A helical minibinder against the GINS subunit PSF3

The starting design is a 66-residue minibinder that lays two helices, joined by a loop, against PSF3 from Cantharellales, a subunit of the GINS DNA replication complex. All the structures described here, and every gain, loss or lack of change, are computational estimates rather than measurements.

The target sequence, which may be one domain of the protein: MDNDYWSIEGIYAQSQKIDCTFLTDVPNLGHLDGGDEPNIAAQTKMQLPFWLAGPLIINGHADPWVPQPFRLRVQKALNAEPKSVKLSQLVGTGGSWYNFGSQCSDLWSIISPDEPFSHELAEVLQKAFRSRMVELVDQAQNFGTGSGGDAAGNEFREGLESTERELFLLVQKSAQQAKQWAESTEKR

The starting binder: MSREEIRRRILRKWIKLLRQMIKAMEESPSSEDRPERAAQLEILRELADVMKELLEEEERESRRNQ

Here is the predicted structure of the unmutated complex.
Amino acid sequence: MDNDYWSIEGIYAQSQKIDCTFLTDVPNLGHLDGGDEPNIAAQTKMQLPFWLAGPLIINGHADPWVPQPFRLRVQKALNAEPKSVKLSQLVGTGGSWYNFGSQCSDLWSIISPDEPFSHELAEVLQKAFRSRMVELVDQAQNFGTGSGGDAAGNEFREGLESTERELFLLVQKSAQQAKQWAESTEKR
Amino acid sequence: MSREEIRRRILRKWIKLLRQMIKAMEESPSSEDRPERAAQLEILRELADVMKELLEEEERESRRNQ
């Protein structure tokens, strides 16, 4: 976890991307999308790692588009049936939909403070987390009881993004330890 | 918390994140030493400096308006 936590290849591969249109010429960053051009020309549209896009946007070098995982269609799907949305598919392998969404809410609160998007996204993140956590805990506590998963439970677990997967494993491990303790006390 | 305090907290988060990425790039071994890496690091350092200056100006304005 320690020294390899910030490997540069891992950071780029796991970074969420955001579509931006450049407002100014920007030197020496053209290679980020795999091209050979060292500079980025104004009006170029490009996907940028979000950790780099934020500073560029805040400083007036780029103009962002709302990332696809947080567009209105996804928000409506989460409002209607939060447990059926496959968050993992929206952010890709290893991605955190909640962390990325929180960063987007922060960014829009700075660049568009009078628009409702930042607040609305924060509410969607919170409501989705609470609703999905109930199902997550239920499934994690029952996982590995020898019955195997059903199709609906498997689809929910496959749709968990990275934060939810970490919590699932934590709850599962906690439930297993409690069972082992209870079995130990029964032998007394 | 005021909008200005929230904005300053968010700016501090971005500055910290950007500095963490710069440090990771400086400490990561590369299969080759490429001149574009040095130029990219310089641009990222300039971005971090500009972000810090923006934060300091907003802190100064906050004190003046109180």

Helix 1 covers a long, mostly hydrophobic strip of the target. In the middle, the binder's W14 lies against target F50, W51, G54, P55 and I58, flanked by binder L11, L17 and L18. At one end, binder R7 and I10 rest on target I110, while binder R3 and K13 form salt bridges with target D114 and D106, respectively. At the other, binder M21, A24, M25 and the loop residue S28 cover the patch around target W6, I8 and I11. Helix 2 runs alongside, with its E36, A39 and I43 meeting target H31, N28 and L29, and its L47 and M51 converging on target P55.

Each step edits the reference, meaning the best binder so far, and is judged against it. At first, that is the starting design.

The first step is R7→L, and the interface is predicted to be less stable. The arginine lies against target I110, so leucine might seem a natural partner, but the variant cannot be placed reliably on the target. Arginine's reach or its polar tip may matter here.

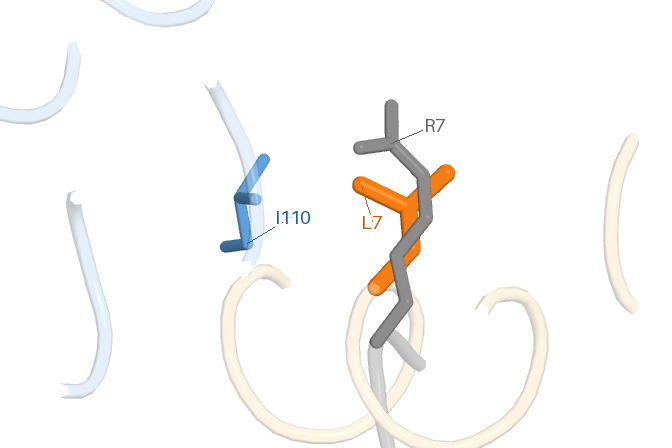
R7→L beside target I110, overlaid on the reference pose, with the old side chain gray, the new one orange and the target blue. Throughout, dashed lines are the polar contacts of just the one model drawn; a bond that most other predictions lack is treated as absent in the text.

If the binder takes on L18→N/L47→E, its engagement will likely be severely impaired. Both leucines sit against target P55, and L47 also touches target L56. The variant has no dependable pose, but burying an amide and a carboxylate against this nonpolar surface would presumably be costly. The two effects cannot be separated.

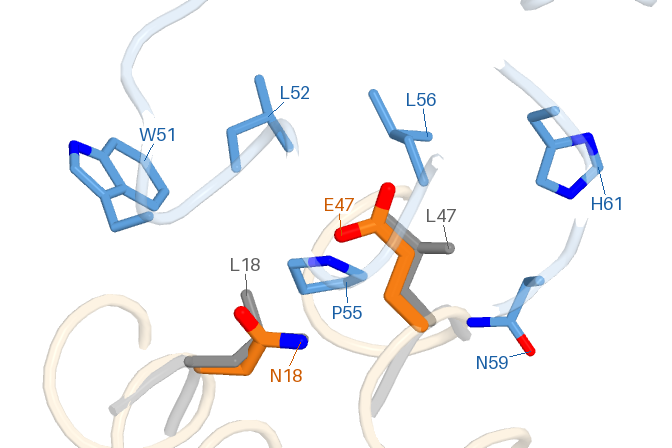
L18→N/L47→E overlaid on the reference pose, near target W51, L52, P55, L56, N59 and H61.

It would seem that M21→N/V50→Q leaves predicted affinity higher. The shorter N21 keeps target W51 and lets go of target I11. Where V50 only grazed target N59, glutamine has the length and the amide to hydrogen-bond with target H61. Binder E36 meanwhile eases off target H31. The new bond is an attractive explanation, though neither edit is tested alone. Both pass into the reference.

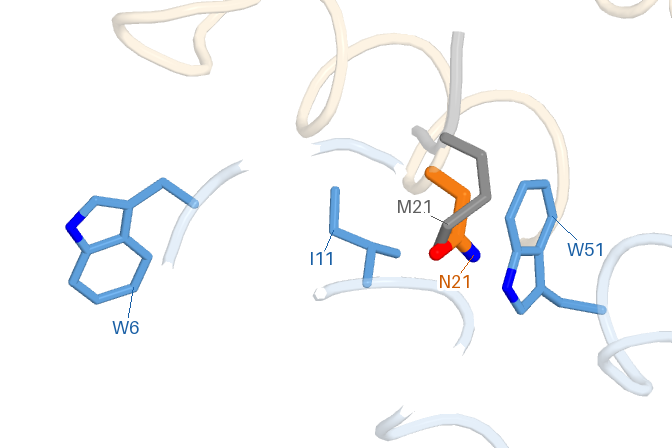
M21→N with target W6, I11 and W51.

The modelled interface after L18→F/E36→R is less stable. F18 adds target L52 to the leucine's contacts with W51 and P55, and R36 settles against target H31, which the glutamate only brushed. However, binder L17 loses target W51 and binder M51 loses target I58. The larger ring may be gaining its contact at its neighbours' expense. Neither edit is kept.

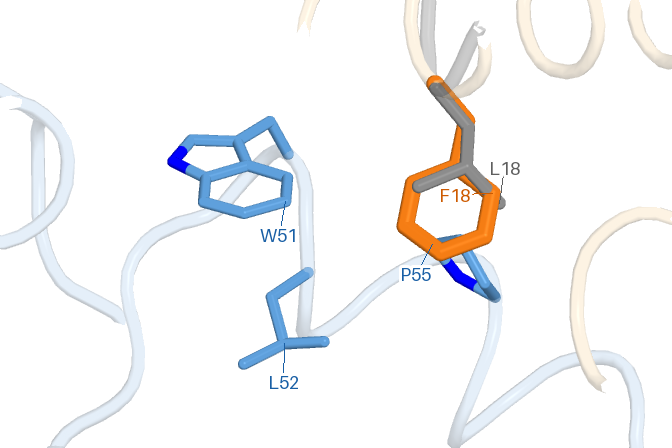
L18→F with target W51, L52 and P55.

With Q40→E, the binder's engagement is expected to be enhanced. The side chain moves from target I8 to target L29, and binder W14 picks up target L107. Glutamate is nearly the same size as glutamine and no salt bridge appears, so the benefit may come from a small adjustment in packing. The reference now carries N21, E40 and Q50.

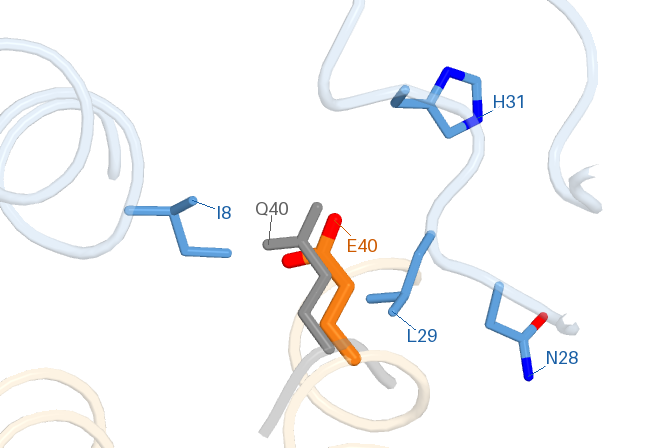
Q40→E among target I8, N28, L29 and H31.

The pair L18→I/E32→N appears to leave computed affinity much lower. Isoleucine holds target P55 but loses target W51, while loop position 32 has no lasting contact in either form. Binder W14 also loses target L107, and new contacts from binder L44 to target W51 and binder Q50 to target N59 do not compensate. Position 18 is the likelier cause, since a β-branched side chain fills space differently, though an effect on the loop is possible.

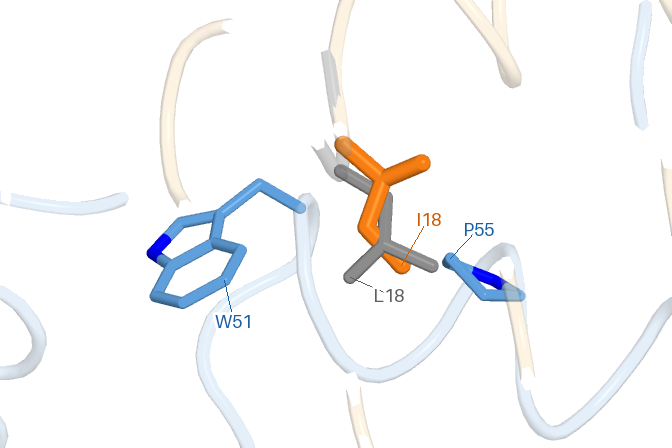
L18→I with target W51 and P55.

After R34→K, the predicted interface is less stable. The arginine, early in helix 2, only skims target I8, and lysine makes no persistent contact. Farther away, binder W14 loses target L107. The charge is unchanged, and such small differences in contact do not explain the result well.

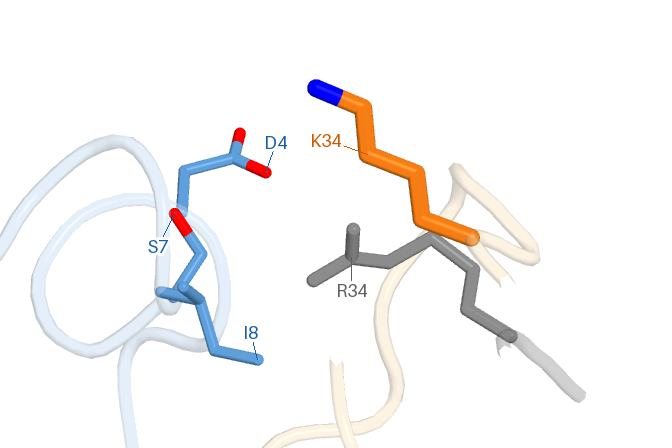
R34→K near target D4, S7 and I8.

Should the binder take on L11→G/Q50→T, its engagement is predicted to suffer badly. In the reference, L11 covers target I58 and Q50 bonds to target H61; the variant has no trustworthy placement. Glycine removes a side chain and tends to loosen a helix, while threonine is probably too short to reach the histidine. Either could be responsible.

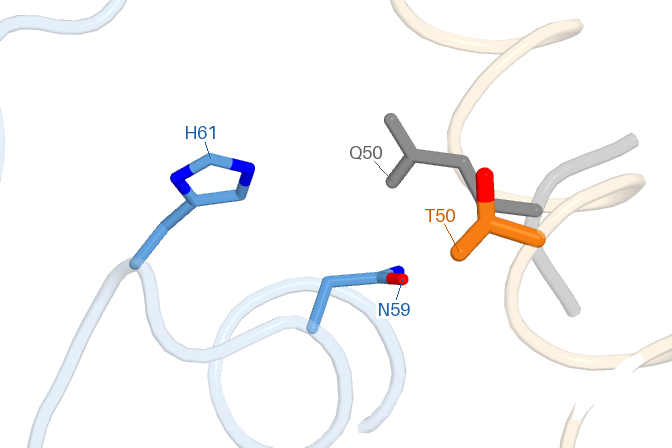
Q50→T with target N59 and H61.

R7→V/R37→V would seem to leave predicted affinity far lower. In this reference, R7 both lies along target I110 and hydrogen-bonds to its backbone, while R37 just reaches target S7 and I8. No convincing pose emerges for the variant. A valine side chain cannot make that bond, which fits the earlier leucine result, although putting valine into both helices may also weaken the fold.

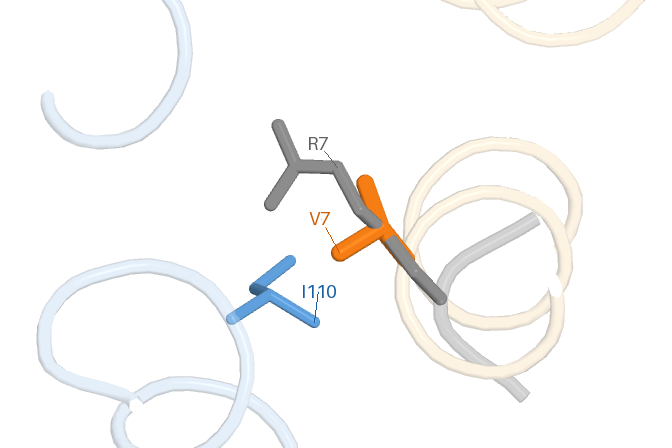
R7→V overlaid on the reference pose beside target I110.

The modelled interface after I10→V/S31→M is plausibly as stable as before. Valine keeps the isoleucine's contacts with target D106 and I110, so the extra carbon seems dispensable. In the loop, M31 gives up the serine's faint touch on target D4. Binder R3 gains target P113 and binder K13 pairs with target D106, while binder M51 leaves target N59. With no net gain, the reference stands.

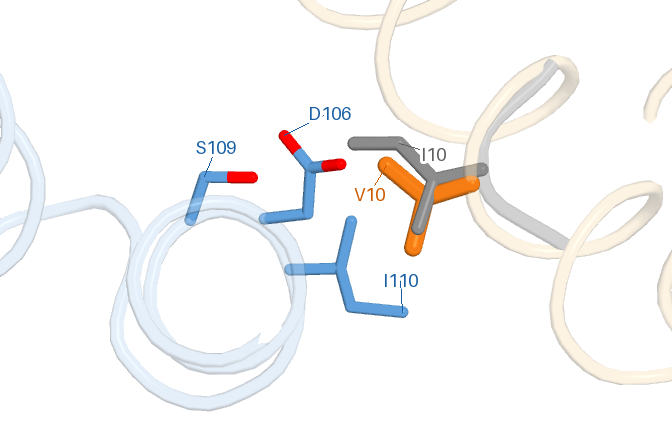
I10→V with target D106, S109 and I110.

If the binder takes on W14→F/M51→L, its engagement is expected to be greatly impaired. F14 still meets target F50, G54, I58 and L107 but no longer W51 or P55. L51 retains target P55 and I58 and loses N59. Both edits preserve hydrophobic character, which suggests that shape matters around this target helix, but the loss cannot be assigned to either alone.

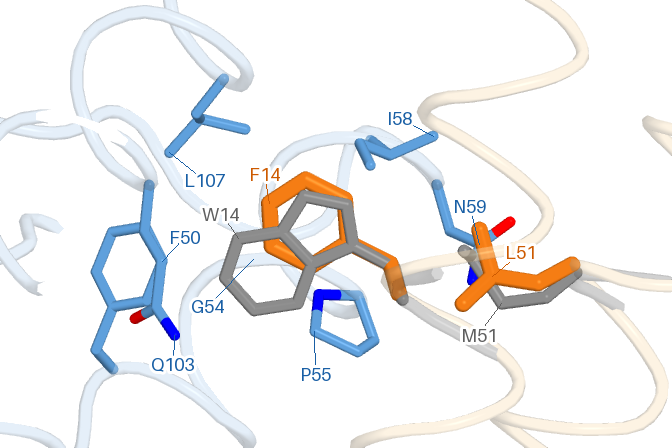
W14→F/M51→L with target F50, G54, P55, I58, N59, Q103 and L107.

It appears that N21→F/S30→T leaves computed affinity much lower. The phenylalanine keeps target W51 and adds target W6, while position 30 stays clear of the target. Elsewhere, binder L11, W14 and M51 lose target I58, W51 and N59, respectively. One reading is that a rigid ring at 21 shifts the binder and loosens its packing farther along.

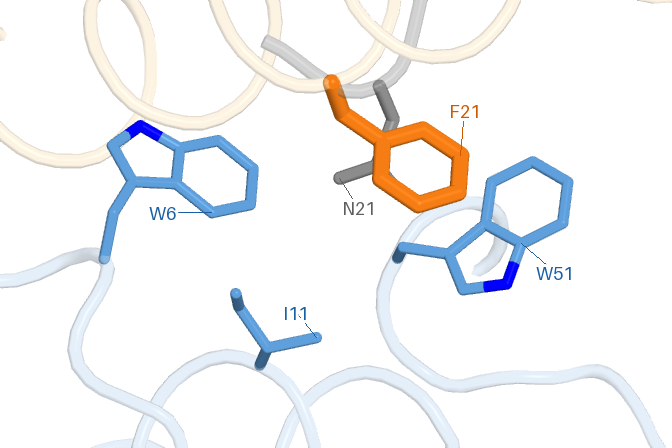
N21→F with target W6, I11 and W51.

The interface after L17→Y/M51→L is predicted to be far less stable. Tyrosine stays on target W51, as the leucine did, and L51 again drops target N59. Binder L11 loses target I58 and binder W14 loses target L107. Polar contacts do appear, from binder K13 to target D106 and from binder Q50 to target N59, but they seem not to make up for the disturbed packing.

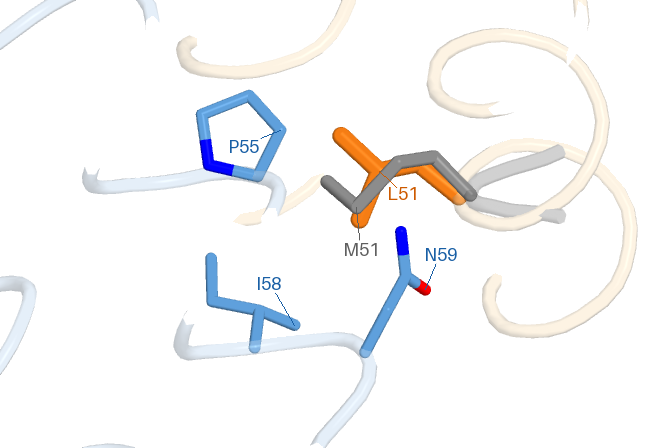
M51→L with target P55, I58 and N59.

Given L18→W/M51→L, the binder's modelled engagement is sharply impaired. L18 normally fits against target W51 and P55, and M51 against target P55, I58 and N59. The variant's placement is too uncertain to read new contacts from. Tryptophan may be too bulky at 18, although M51→L has also figured in other large losses.

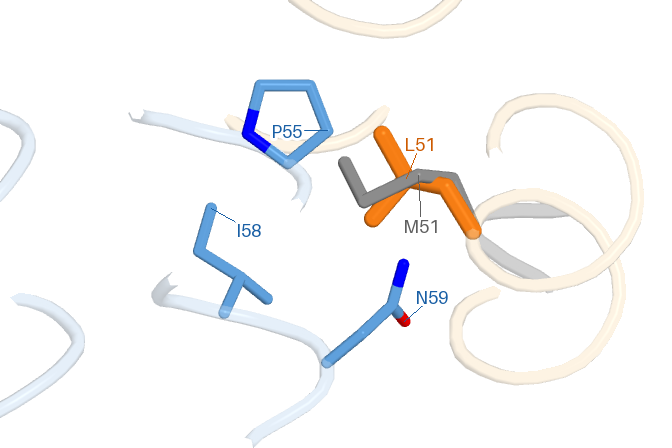
M51→L beside target P55, I58 and N59.

It would seem that D33→R leaves predicted affinity where it was. The loop aspartate is at the fringe of target D4, so reversing its charge might be expected to help. The arginine finds no steady partner, however, and presumably remains in solvent. The edit is not carried forward.

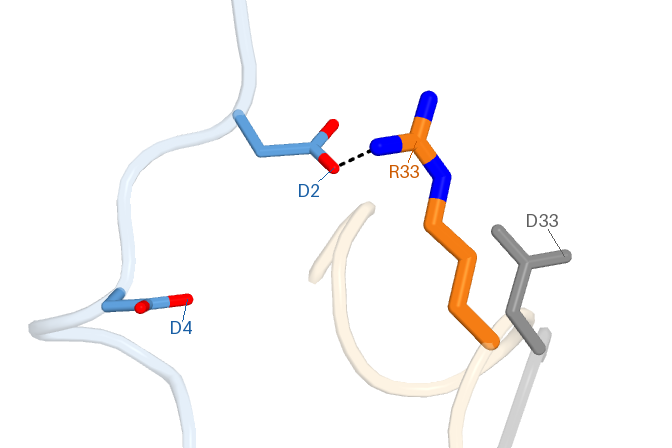
D33→R near target D2 and D4.

After S30→G/E40→M, the computed interface is about as stable as before. Position 30 remains out of contact, while methionine keeps the glutamate's contact with target L29 and adds target I8 and L32. A negative charge at 40 therefore looks unnecessary. What glutamate and methionine share, and the original glutamine lacked, is the packing against L29. The reference is unchanged.

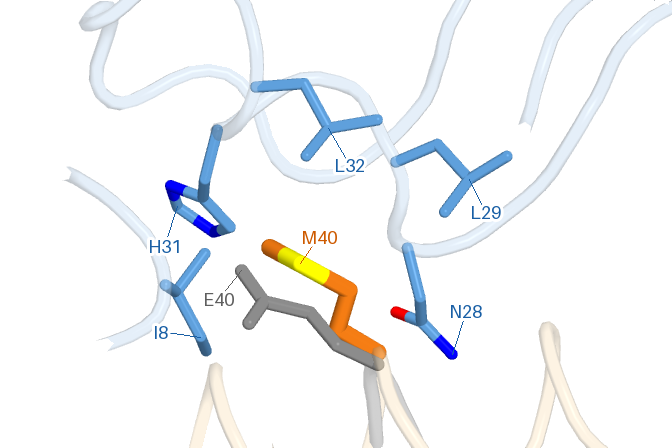
E40→M among target I8, N28, L29, H31 and L32.

If the binder takes on L17→Y alone, its engagement is predicted to be impaired. Tyrosine still lies on target W51, binder M25 and L44 join it there, and binder S28 bonds to the backbone of target W6, while binder M51 loses target N59. These contacts, mostly gains, do not explain the decline. It is milder than with L17→Y/M51→L, which suggests that M51→L does harm of its own in that pair.

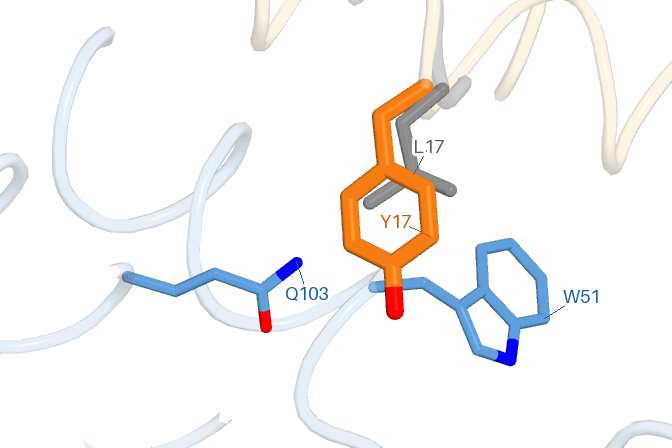
L17→Y with target W51 and Q103.

W14→H/E36→R appears to leave predicted affinity higher. Histidine keeps only target F50 and I58 from the tryptophan's broad footprint, and R36 rests on target H31, as the glutamate does in this reference. Around them, binder K13 forms its salt bridge with target D106, binder L17 gains target F50 and binder L44 gains target W51, while binder L47 and M51 leave target N59. A smaller, more polar ring may let its neighbours settle, but phenylalanine is also smaller and fared badly alongside M51→L. E36→R, too, was earlier part of a losing pair, so neither edit can take sole credit. Both are kept.

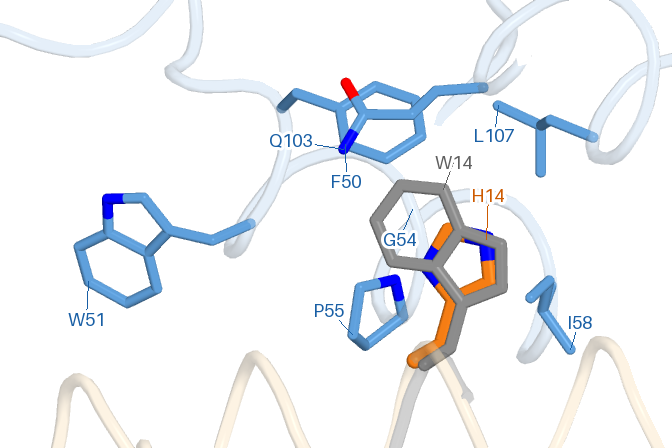
W14→H with target F50, W51, G54, P55, I58, Q103 and L107.

The best design overall is thus W14→H/M21→N/E36→R/Q40→E/V50→Q. Its interface is modelled with confidence, and it is predicted to engage the target far better than the starting design.

Its sequence: MSREEIRRRILRKHIKLLRQNIKAMEESPSSEDRPRRAAELEILRELADQMKELLEEEERESRRNQ

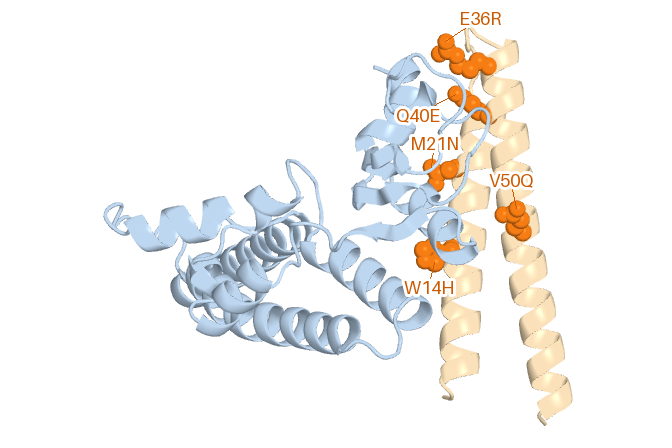
The final complex, with the target pale blue, the binder pale orange and the side chains that differ from the start as orange spheres.

Against this target, the predictions favor a core of moderately sized aliphatic side chains over the helix bearing F50, W51, P55 and I58. On the binder, that means leucine at 11, 17, 18, 44 and 47, and flexible methionine at 51. Binder I43 extends the packing to the target loop around L29, and binder M25 covers target I8. Position 10 appears to accept isoleucine or valine, and position 40 glutamate or methionine, both of which reach target L29.

Around that core, they favor polar side chains long enough to find a partner: binder R7 for the backbone of target I110, K13 for target D106 and Q50 for target H61. Arginine is also preferred to lysine at 34. Histidine at 14 is supported only together with R36, and asparagine at 21 only together with Q50.

The predictions discourage aromatic rings at binder positions 17, 18 and 21, isoleucine at 18, polar groups at 18 and 47, glycine at 11, leucine at 51 and shorter side chains at 7 or 50, though much of that evidence comes from paired edits. Changes to the loop from 30 to 33 offer no evident gain. Throughout, a side chain that touches more of the target does not by itself make a better design, so each edit is best judged together with what happens to its neighbours.